Interviewer: Arginine, with its long, positively charged side chain, is the signature residue of the site on this target, a YlxR domain-containing protein from Mycobacteriales.

The target sequence is: MIQRETSASVPGRTDEPQGPVRTCVGCRRRELAAELLRVVAERDGNGDCVVTVDSAGNLPGRGAWLHLDQQCLDSAIRRRAFTRALRITGPPDTSAVVEFFVVELEDGKGRADPATEQVAKNMSTP

The starting minibinder, 66 residues long, is: PYDNPEYLSDASLKDNVDLLYDIIQSNRADQRQKGGAEAAEDLAETREWKRLYDRYRRVYMRRMAA

Structure prediction before any mutation:
Amino acid sequence: MIQRETSASVPGRTDEPQGPVRTCVGCRRRELAAELLRVVAERDGNGDCVVTVDSAGNLPGRGAWLHLDQQCLDSAIRRRAFTRALRITGPPDTSAVVEFFVVELEDGKGRADPATEQVAKNMSTP
Amino acid sequence: PYDNPEYLSDASLKDNVDLLYDIIQSNRADQRQKGGAEAAEDLAETREWKRLYDRYRRVYMRRMAA
């Protein structure tokens, strides 16, 4: 099956090295989808619309992408970018995305894996 | 950077054009419902999305005409 090879020969077209390119809904810049966080709209048991993080990239439905960057999250929420990109009617619940950013952007100092570091502290006797 | 639509594959270009179109249409539908001064900030945001859309759509349409 060679019907798809024609895209590789066009000047000015670059094969995507690790997959598709998507627009970050926060800052409006393009990035490899693999380097962005994907979110999807789901409906909970009450029928409310929830924005859910799709870390594995395998949830069905319409996706939106953004940088894992607090400024991009803040912009997306302020400008209602999730609602618009995901075609949600009404205000969605973004708490899951906000919580995800808190966890992932926290540097983890003092809460890193303590097993190895605690042993080193005990040996150093500070 | 990926900000140059000439470097995107046809599939990525189409995906970006479709997204940008949907955002602009949603913004415009909201603006028709709201009106007034509250629509001024939404209009400025829509212009930023439209600027991107026009750039990417122009490249996409040229490829489809070829």

How are its variants judged?

Designer: Each is ranked against the best design so far. The structures and the effects of every substitution are computed predictions, not measurements.

Interviewer: Estimate whether Y7S/W49L/L52V improves, impairs or maintains binding.

Designer: It likely impairs it. The binder loses aromatic rings at Tyr7, in a loop, and Trp49, in the second helix, while nearby Leu52 shortens to valine. Neither this candidate nor the start has a reliable placement on the target, so contacts can't explain the difference.

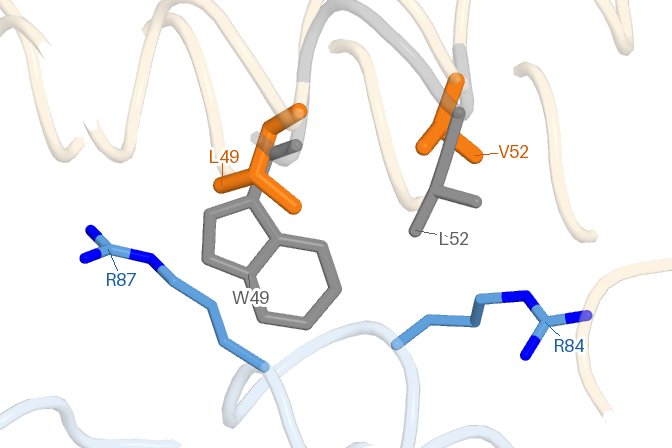
W49L and L52V near target Arg84 and Arg87, with the old binder laid onto the new pose, old side chains in gray, new ones in orange and target residues in blue. Only one of the repeated predictions is pictured each time, with dashes for its possible hydrogen bonds; the description keeps to bonds found in a majority of the models.

Interviewer: What does L52H do to affinity for the target?

Designer: It lowers predicted affinity. A polar ring replaces leucine in the binder's second helix, and the pose stays uncertain. Since valine also appears in a weaker candidate, this position may prefer leucine's nonpolar reach.

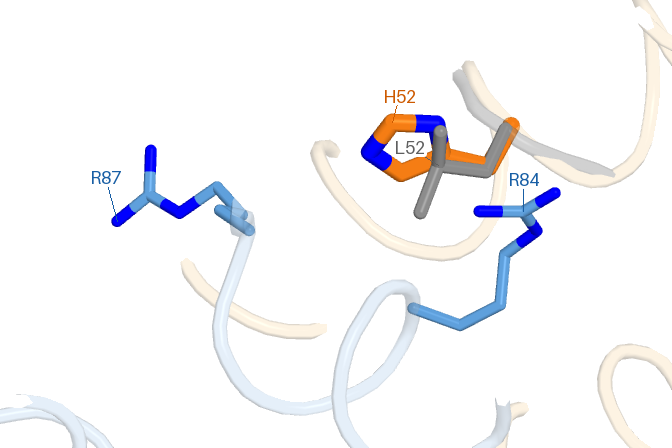
L52H near target Arg84 and Arg87, with the old binder overlaid on the new pose.

Interviewer: What's A11E/S12E/W49L likely to do to binding?

Designer: Likely diminish it. Glutamates replace the small Ala11 and Ser12 in the binder's first helix, and its Trp49 again becomes leucine. Acids might seem natural partners for an arginine-rich site, but no dependable pose emerges, and the three effects can't be separated.

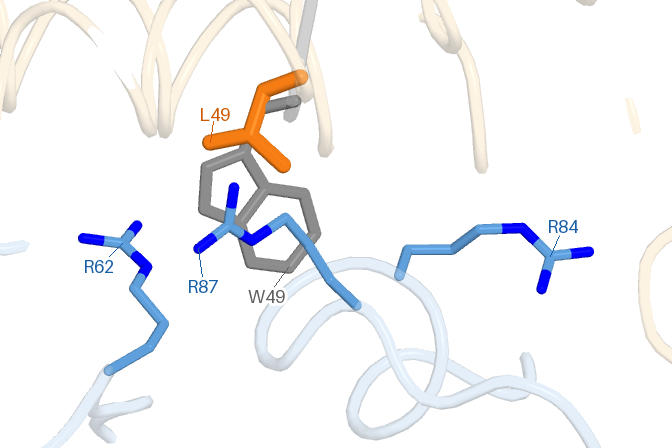
W49L near target Arg62, Arg84 and Arg87, with the old binder overlaid on the new pose.

Interviewer: Any binding penalty from Y7S/N16E/W49L?

Designer: Yes, a predicted penalty. Besides losing both aromatic side chains, the binder trades the neutral amide of Asn16, in its first helix, for a longer acid. There are no trustworthy contacts to compare. W49L keeps appearing in weaker candidates, but never alone, so it is only a suspect.

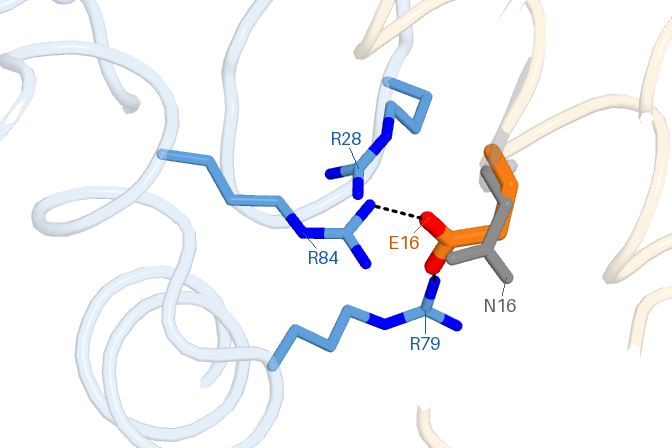
N16E near target Arg28, Arg79 and Arg84, with the old binder overlaid on the new pose.

Interviewer: Consider Y2L/E45A/R63Y. Does it raise, lower or preserve binding?

Designer: It lowers it in the prediction. The binder's loop residue Tyr2 loses its ring, and its second helix gives up the charges of Glu45 and Arg63. With the docking unresolved, I can't single out a cause.

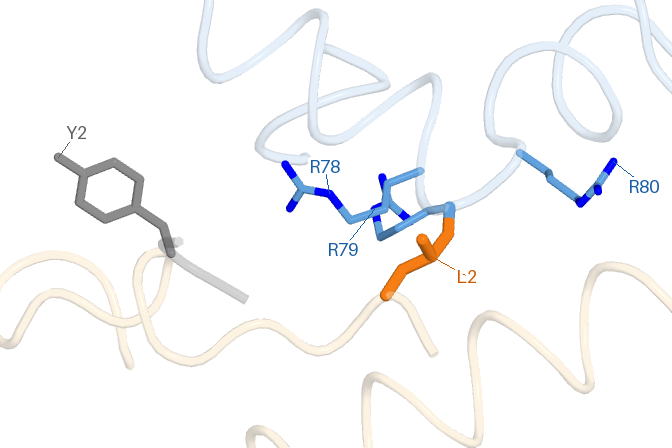
Y2L near target Arg78, Arg79 and Arg80, with the old binder overlaid on the new pose.

Interviewer: Does D15S confer improved recognition of the target?

Designer: No, predicted recognition worsens. Serine replaces Asp15 in the binder's first helix, keeping polarity but dropping the negative charge. That could matter against so basic a target, though there is no firm pose to confirm it.

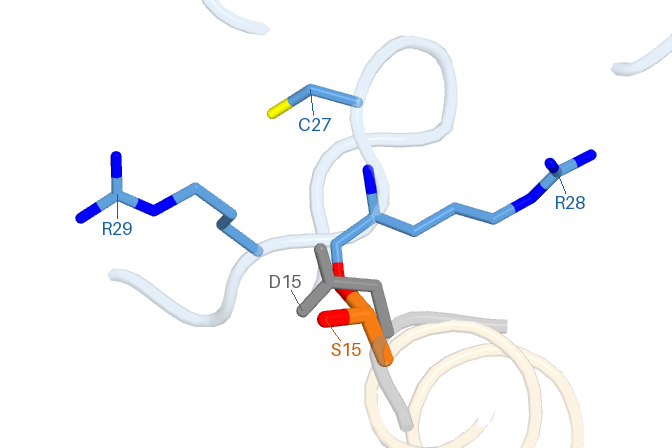
D15S near target Cys27, Arg28 and Arg29, with the old binder overlaid on the new pose.

Interviewer: Would you expect I23L to improve, impair or maintain binding?

Designer: I'd expect it to impair binding. The binder's Ile23, in the first helix, becomes an equally large nonpolar residue that branches farther from the backbone. Shape may matter here, but the placement is too uncertain to show how.

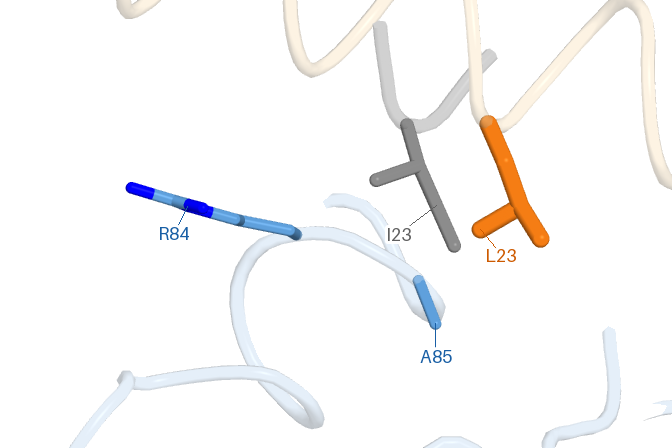
I23L with target Arg84 and Ala85.

Interviewer: What does S12D do to affinity?

Designer: It lowers the modelled affinity, again without a settled pose. Both aspartate and glutamate at binder position 12 now appear in weaker candidates, so this first-helix position may dislike extra bulk or charge.

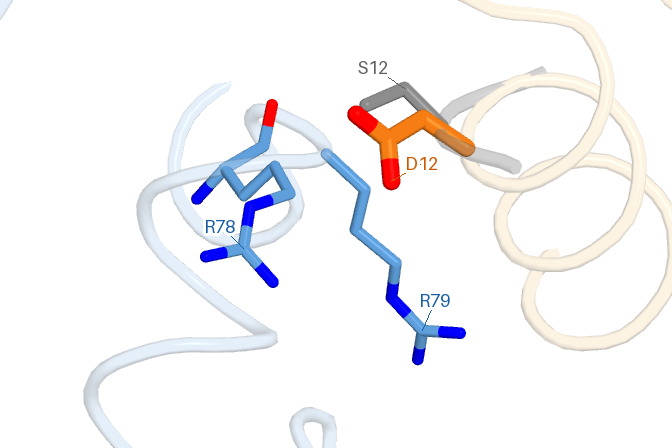
S12D near target Arg78 and Arg79, with the old binder overlaid on the new pose.

Interviewer: What's D15L likely to do?

Designer: Likely diminish binding. Leucine generally suits a helix, yet like serine it is a poor substitute for the binder's Asp15. Contacts offer no explanation, but the shared loss of negative charge is a plausible one.

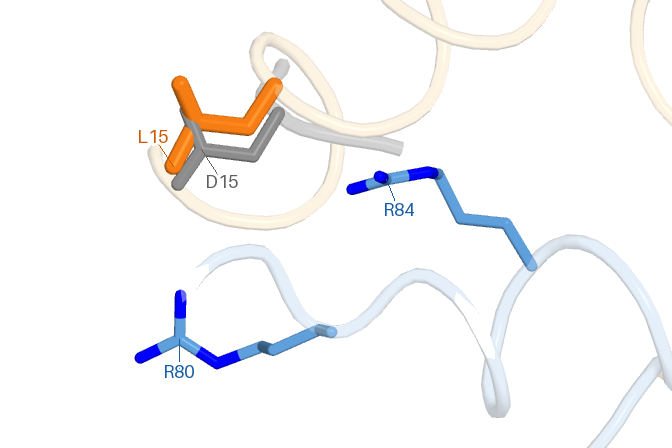
D15L near target Arg80 and Arg84, with the old binder overlaid on the new pose.

Interviewer: Is there a binding penalty from Y2D?

Designer: Yes, one is predicted, so the start remains the best design so far. A short acid replaces the binder's loop residue Tyr2, with no clear docking. Leucine and aspartate both lack its aromatic ring, which may be what the position needs.

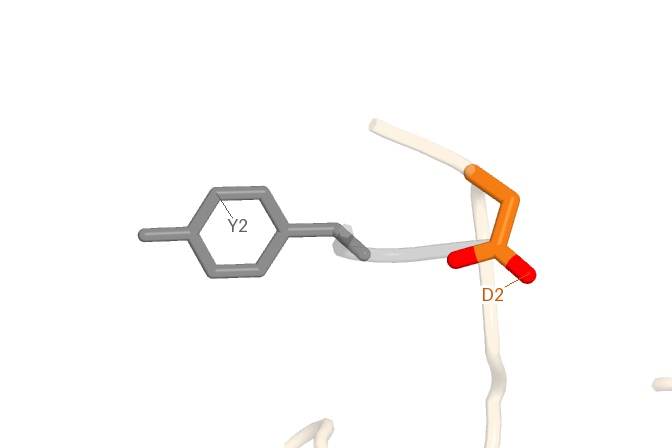
Y2D, with the old binder overlaid on the new pose and no target residue close enough to draw.

Interviewer: Consider D3Q. Does it raise, lower or preserve binding?

Designer: It raises predicted binding greatly, and D3Q is carried forward. With Asp3 in its loop, the binder has no reliable pose. With Gln3 it has one, in which the glutamine rests against target Arg29 and Arg30 and hydrogen-bonds to both the backbone and side chain of Arg30. Glutamine reaches farther than aspartate and can donate as well as accept hydrogen bonds, which seems more useful here than negative charge.

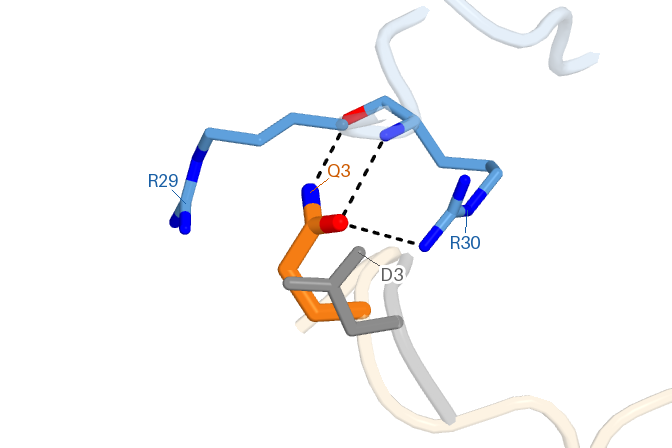
D3Q with target Arg29 and Arg30.

Interviewer: Does D10M/D15W/K34D improve recognition?

Designer: No, predicted recognition worsens sharply, and the pose becomes uncertain. In the best design so far, binder Asp15 lies against target Arg22 and forms a salt bridge with it, which tryptophan cannot do. Binder Asp10, also in the first helix, has no consistent partner, and the loop residue Lys34 sits near the like charge of target Arg84. Reversing that charge looks helpful on paper. Losing the Asp15 bridge would fit the serine and leucine results, although this candidate doesn't isolate it.

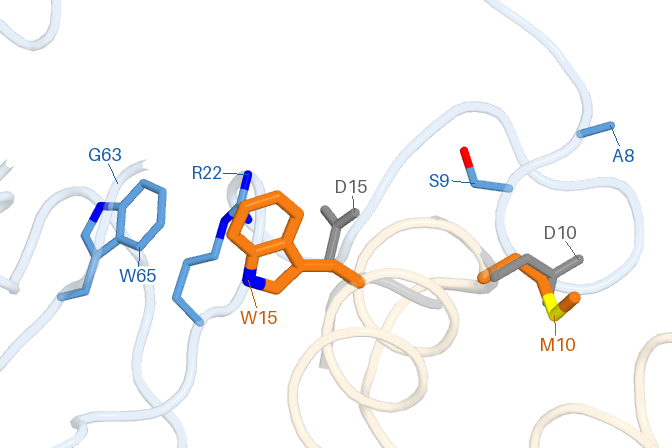
D15W and D10M near target Ala8, Ser9, Arg22, Gly63 and Trp65, with the variant overlaid on the earlier pose.

Interviewer: Estimate the effect of S12M/D22T/D30E on binding.

Designer: It likely impairs it severely. All three lie in the binder's first helix. Beforehand, Ser12 hydrogen-bonds to the backbone of target Val21, Asp22 forms salt bridges with target Arg62 and Arg87, and Asp30 pairs with target Arg84. Afterward, no placement is dependable. Added bulk at 12, lost charge at 22 or a longer acid at 30 could each contribute.

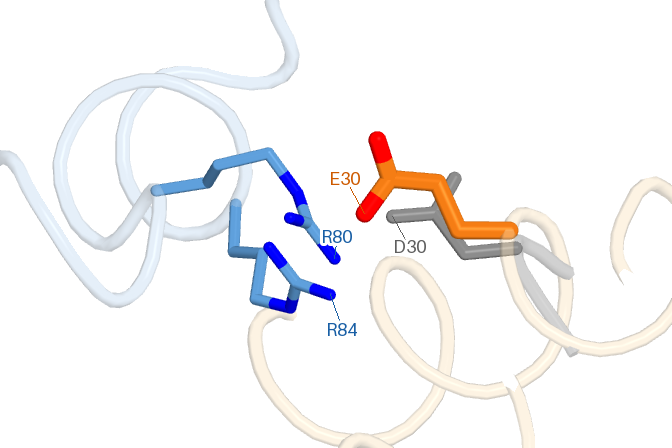
D30E near target Arg80 and Arg84, with the variant overlaid on the earlier pose.

Interviewer: What does Q3N do to affinity?

Designer: It lowers computed affinity. Binder Asn3 still hydrogen-bonds to target Arg30, but loses glutamine's bond to that residue's backbone and its packing against target Arg29 and Arg30. Asparagine, like aspartate, is one carbon shorter than glutamine, which suggests that the amide needs the full reach.

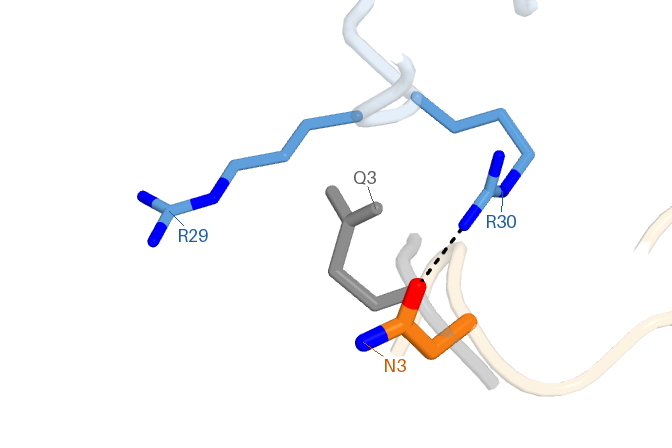
Q3N with target Arg29 and Arg30.

Interviewer: What's S12M alone likely to do to binding?

Designer: Likely diminish it greatly. Binder Ser12 nestles against target Val21 and hydrogen-bonds to its backbone, whereas methionine leaves the complex without a clear pose. Glutamate, aspartate and methionine are all larger and all lack serine's hydroxyl, so I infer a tight spot suited to a small hydrogen-bonding residue.

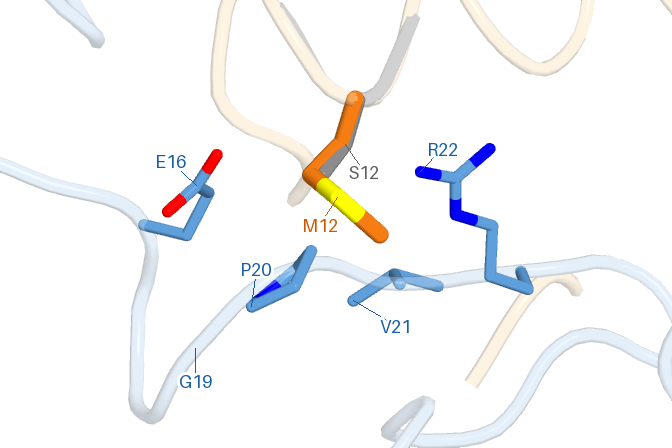
S12M near target Pro20, Val21 and Arg22, with the variant overlaid on the earlier pose.

Interviewer: Any binding penalty from N27L?

Designer: None; it's a large predicted bonus, and N27L joins D3Q. Asn27, in the binder's first helix, touches target Arg84 and hydrogen-bonds to it. Leucine gives up the bond but keeps the packing. Elsewhere, a backbone hydrogen bond appears between binder Ser26 and target Arg84, and the backbones of binder Asp10 and target Arg13 also bond. Arginine has a hydrocarbon stem beneath its charged tip, and leucine may suit that surface better than an amide does.

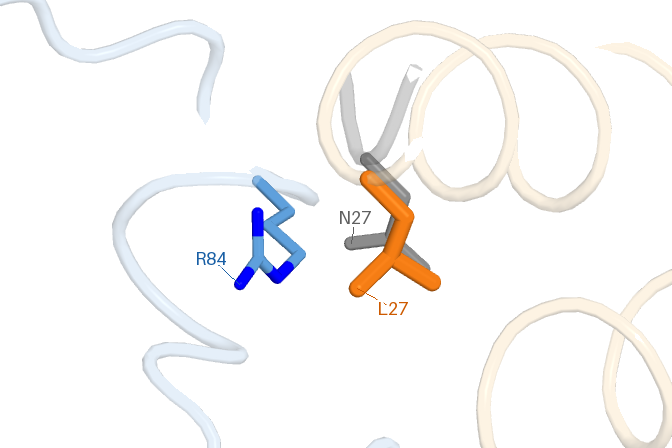
N27L with target Arg84.

Interviewer: Consider L20Y/T46A/Y56F. Does binding rise, fall or hold?

Designer: It is predicted to rise, and all three are kept. In the binder's first helix, Leu20 has no regular contact, while Tyr20 lies against target Thr23 and hydrogen-bonds to target Thr23 and Arg30. In its second helix, position 46 has no lasting contact either way, and Phe56 still leans on target Arg30 but lacks Tyr56's hydrogen bond to it. Hydrogen bonds from binder Ser9 and Ser12 to target Glu16 disappear, as does the link from binder Asp10 to target Arg13. The new tyrosine contacts could outweigh these losses, but the gain belongs to the set.

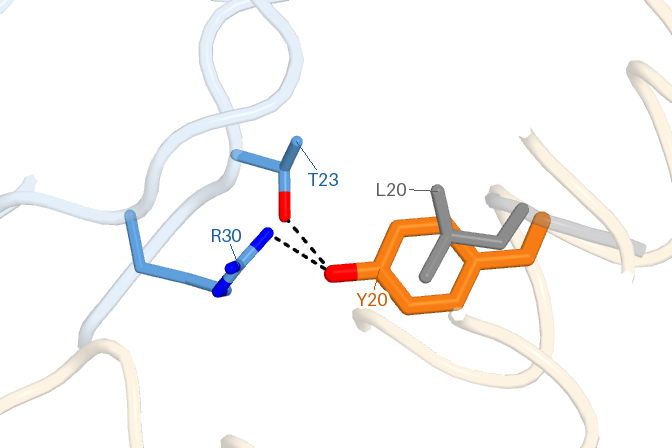
L20Y with target Thr23 and Arg30.

Interviewer: Does Y20R confer improved recognition?

Designer: No, modelled recognition becomes far worse. The binder loses the ring and hydroxyl that engage target Thr23 and Arg30, and its placement turns unreliable. Leucine lacks those groups too, yet allows a pose, so arginine probably adds repulsion from the nearby target arginines.

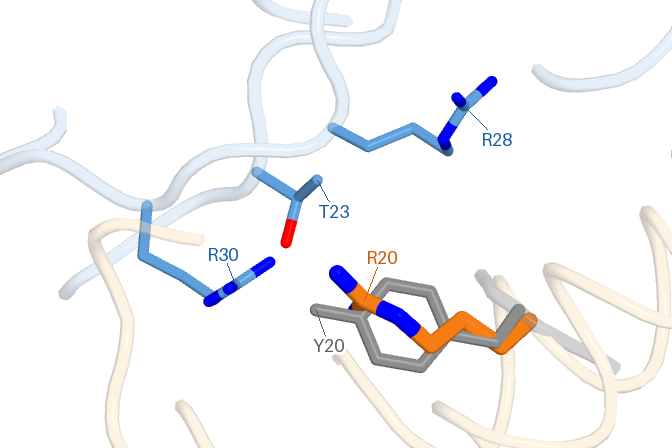
Y20R near target Thr23, Arg28 and Arg30, with the variant overlaid on the earlier pose.

Interviewer: Estimate whether E45A improves, impairs or maintains binding.

Designer: It likely impairs it badly. Glu45, in the binder's second helix, lies along target Arg79 and forms a salt bridge with it. Alanine has neither the length nor the charge, and no convincing pose remains. That pairing appears to anchor the second helix.

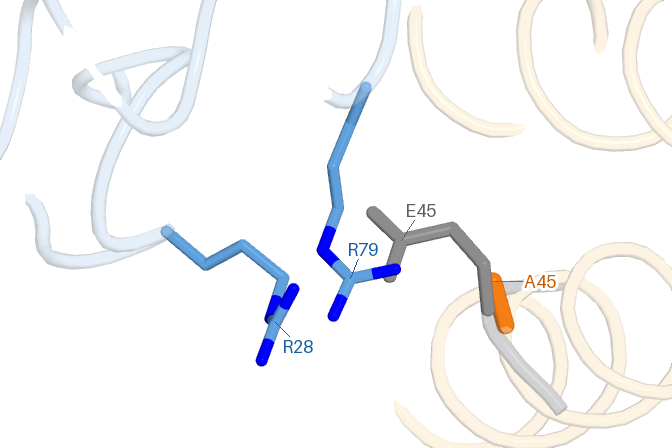
E45A near target Arg28 and Arg79, with the variant overlaid on the earlier pose.

Interviewer: Which design ranks best overall?

Designer: The one carrying D3Q/L20Y/N27L/T46A/Y56F. Its predicted binding is far better than the start's, and its interface is modelled with confidence.

Its sequence is: PYQNPEYLSDASLKDNVDLYYDIIQSLRADQRQKGGAEAAEDLAEAREWKRLYDRFRRVYMRRMAA

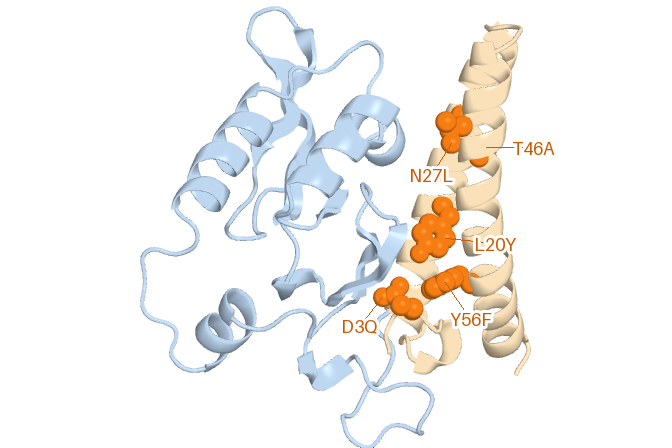
The whole final complex, with the target in pale blue, the binder in pale orange and side chains that differ from the start as orange spheres.

Interviewer: So what does this target want from a binder?

Designer: The predictions favor acids placed where they meet the target's arginines: binder Asp15 with target Arg22, Asp22 with target Arg62 and Arg87, Asp30 with target Arg80 and Arg84, and Glu45 with target Arg79. Single substitutions support the binder's Asp15 and Glu45 most directly.

They also favor nonpolar packing, much of it against arginines. Binder Ile23 and Leu27 meet target Arg84, Trp49 and Leu52 meet target Arg28, and Tyr2 and Phe56 meet target Arg30. In hindsight, that may explain several early setbacks.

For hydrogen bonds, they favor a long amide at binder position 3, a small serine at 12, an asparagine at 16 reaching the backbone of target Val21 and Thr23, and a tyrosine at 20. They disfavor shortening the binder's Gln3, enlarging its Ser12, putting positive charge at 20, removing paired acids, or adding acids indiscriminately because the target is basic.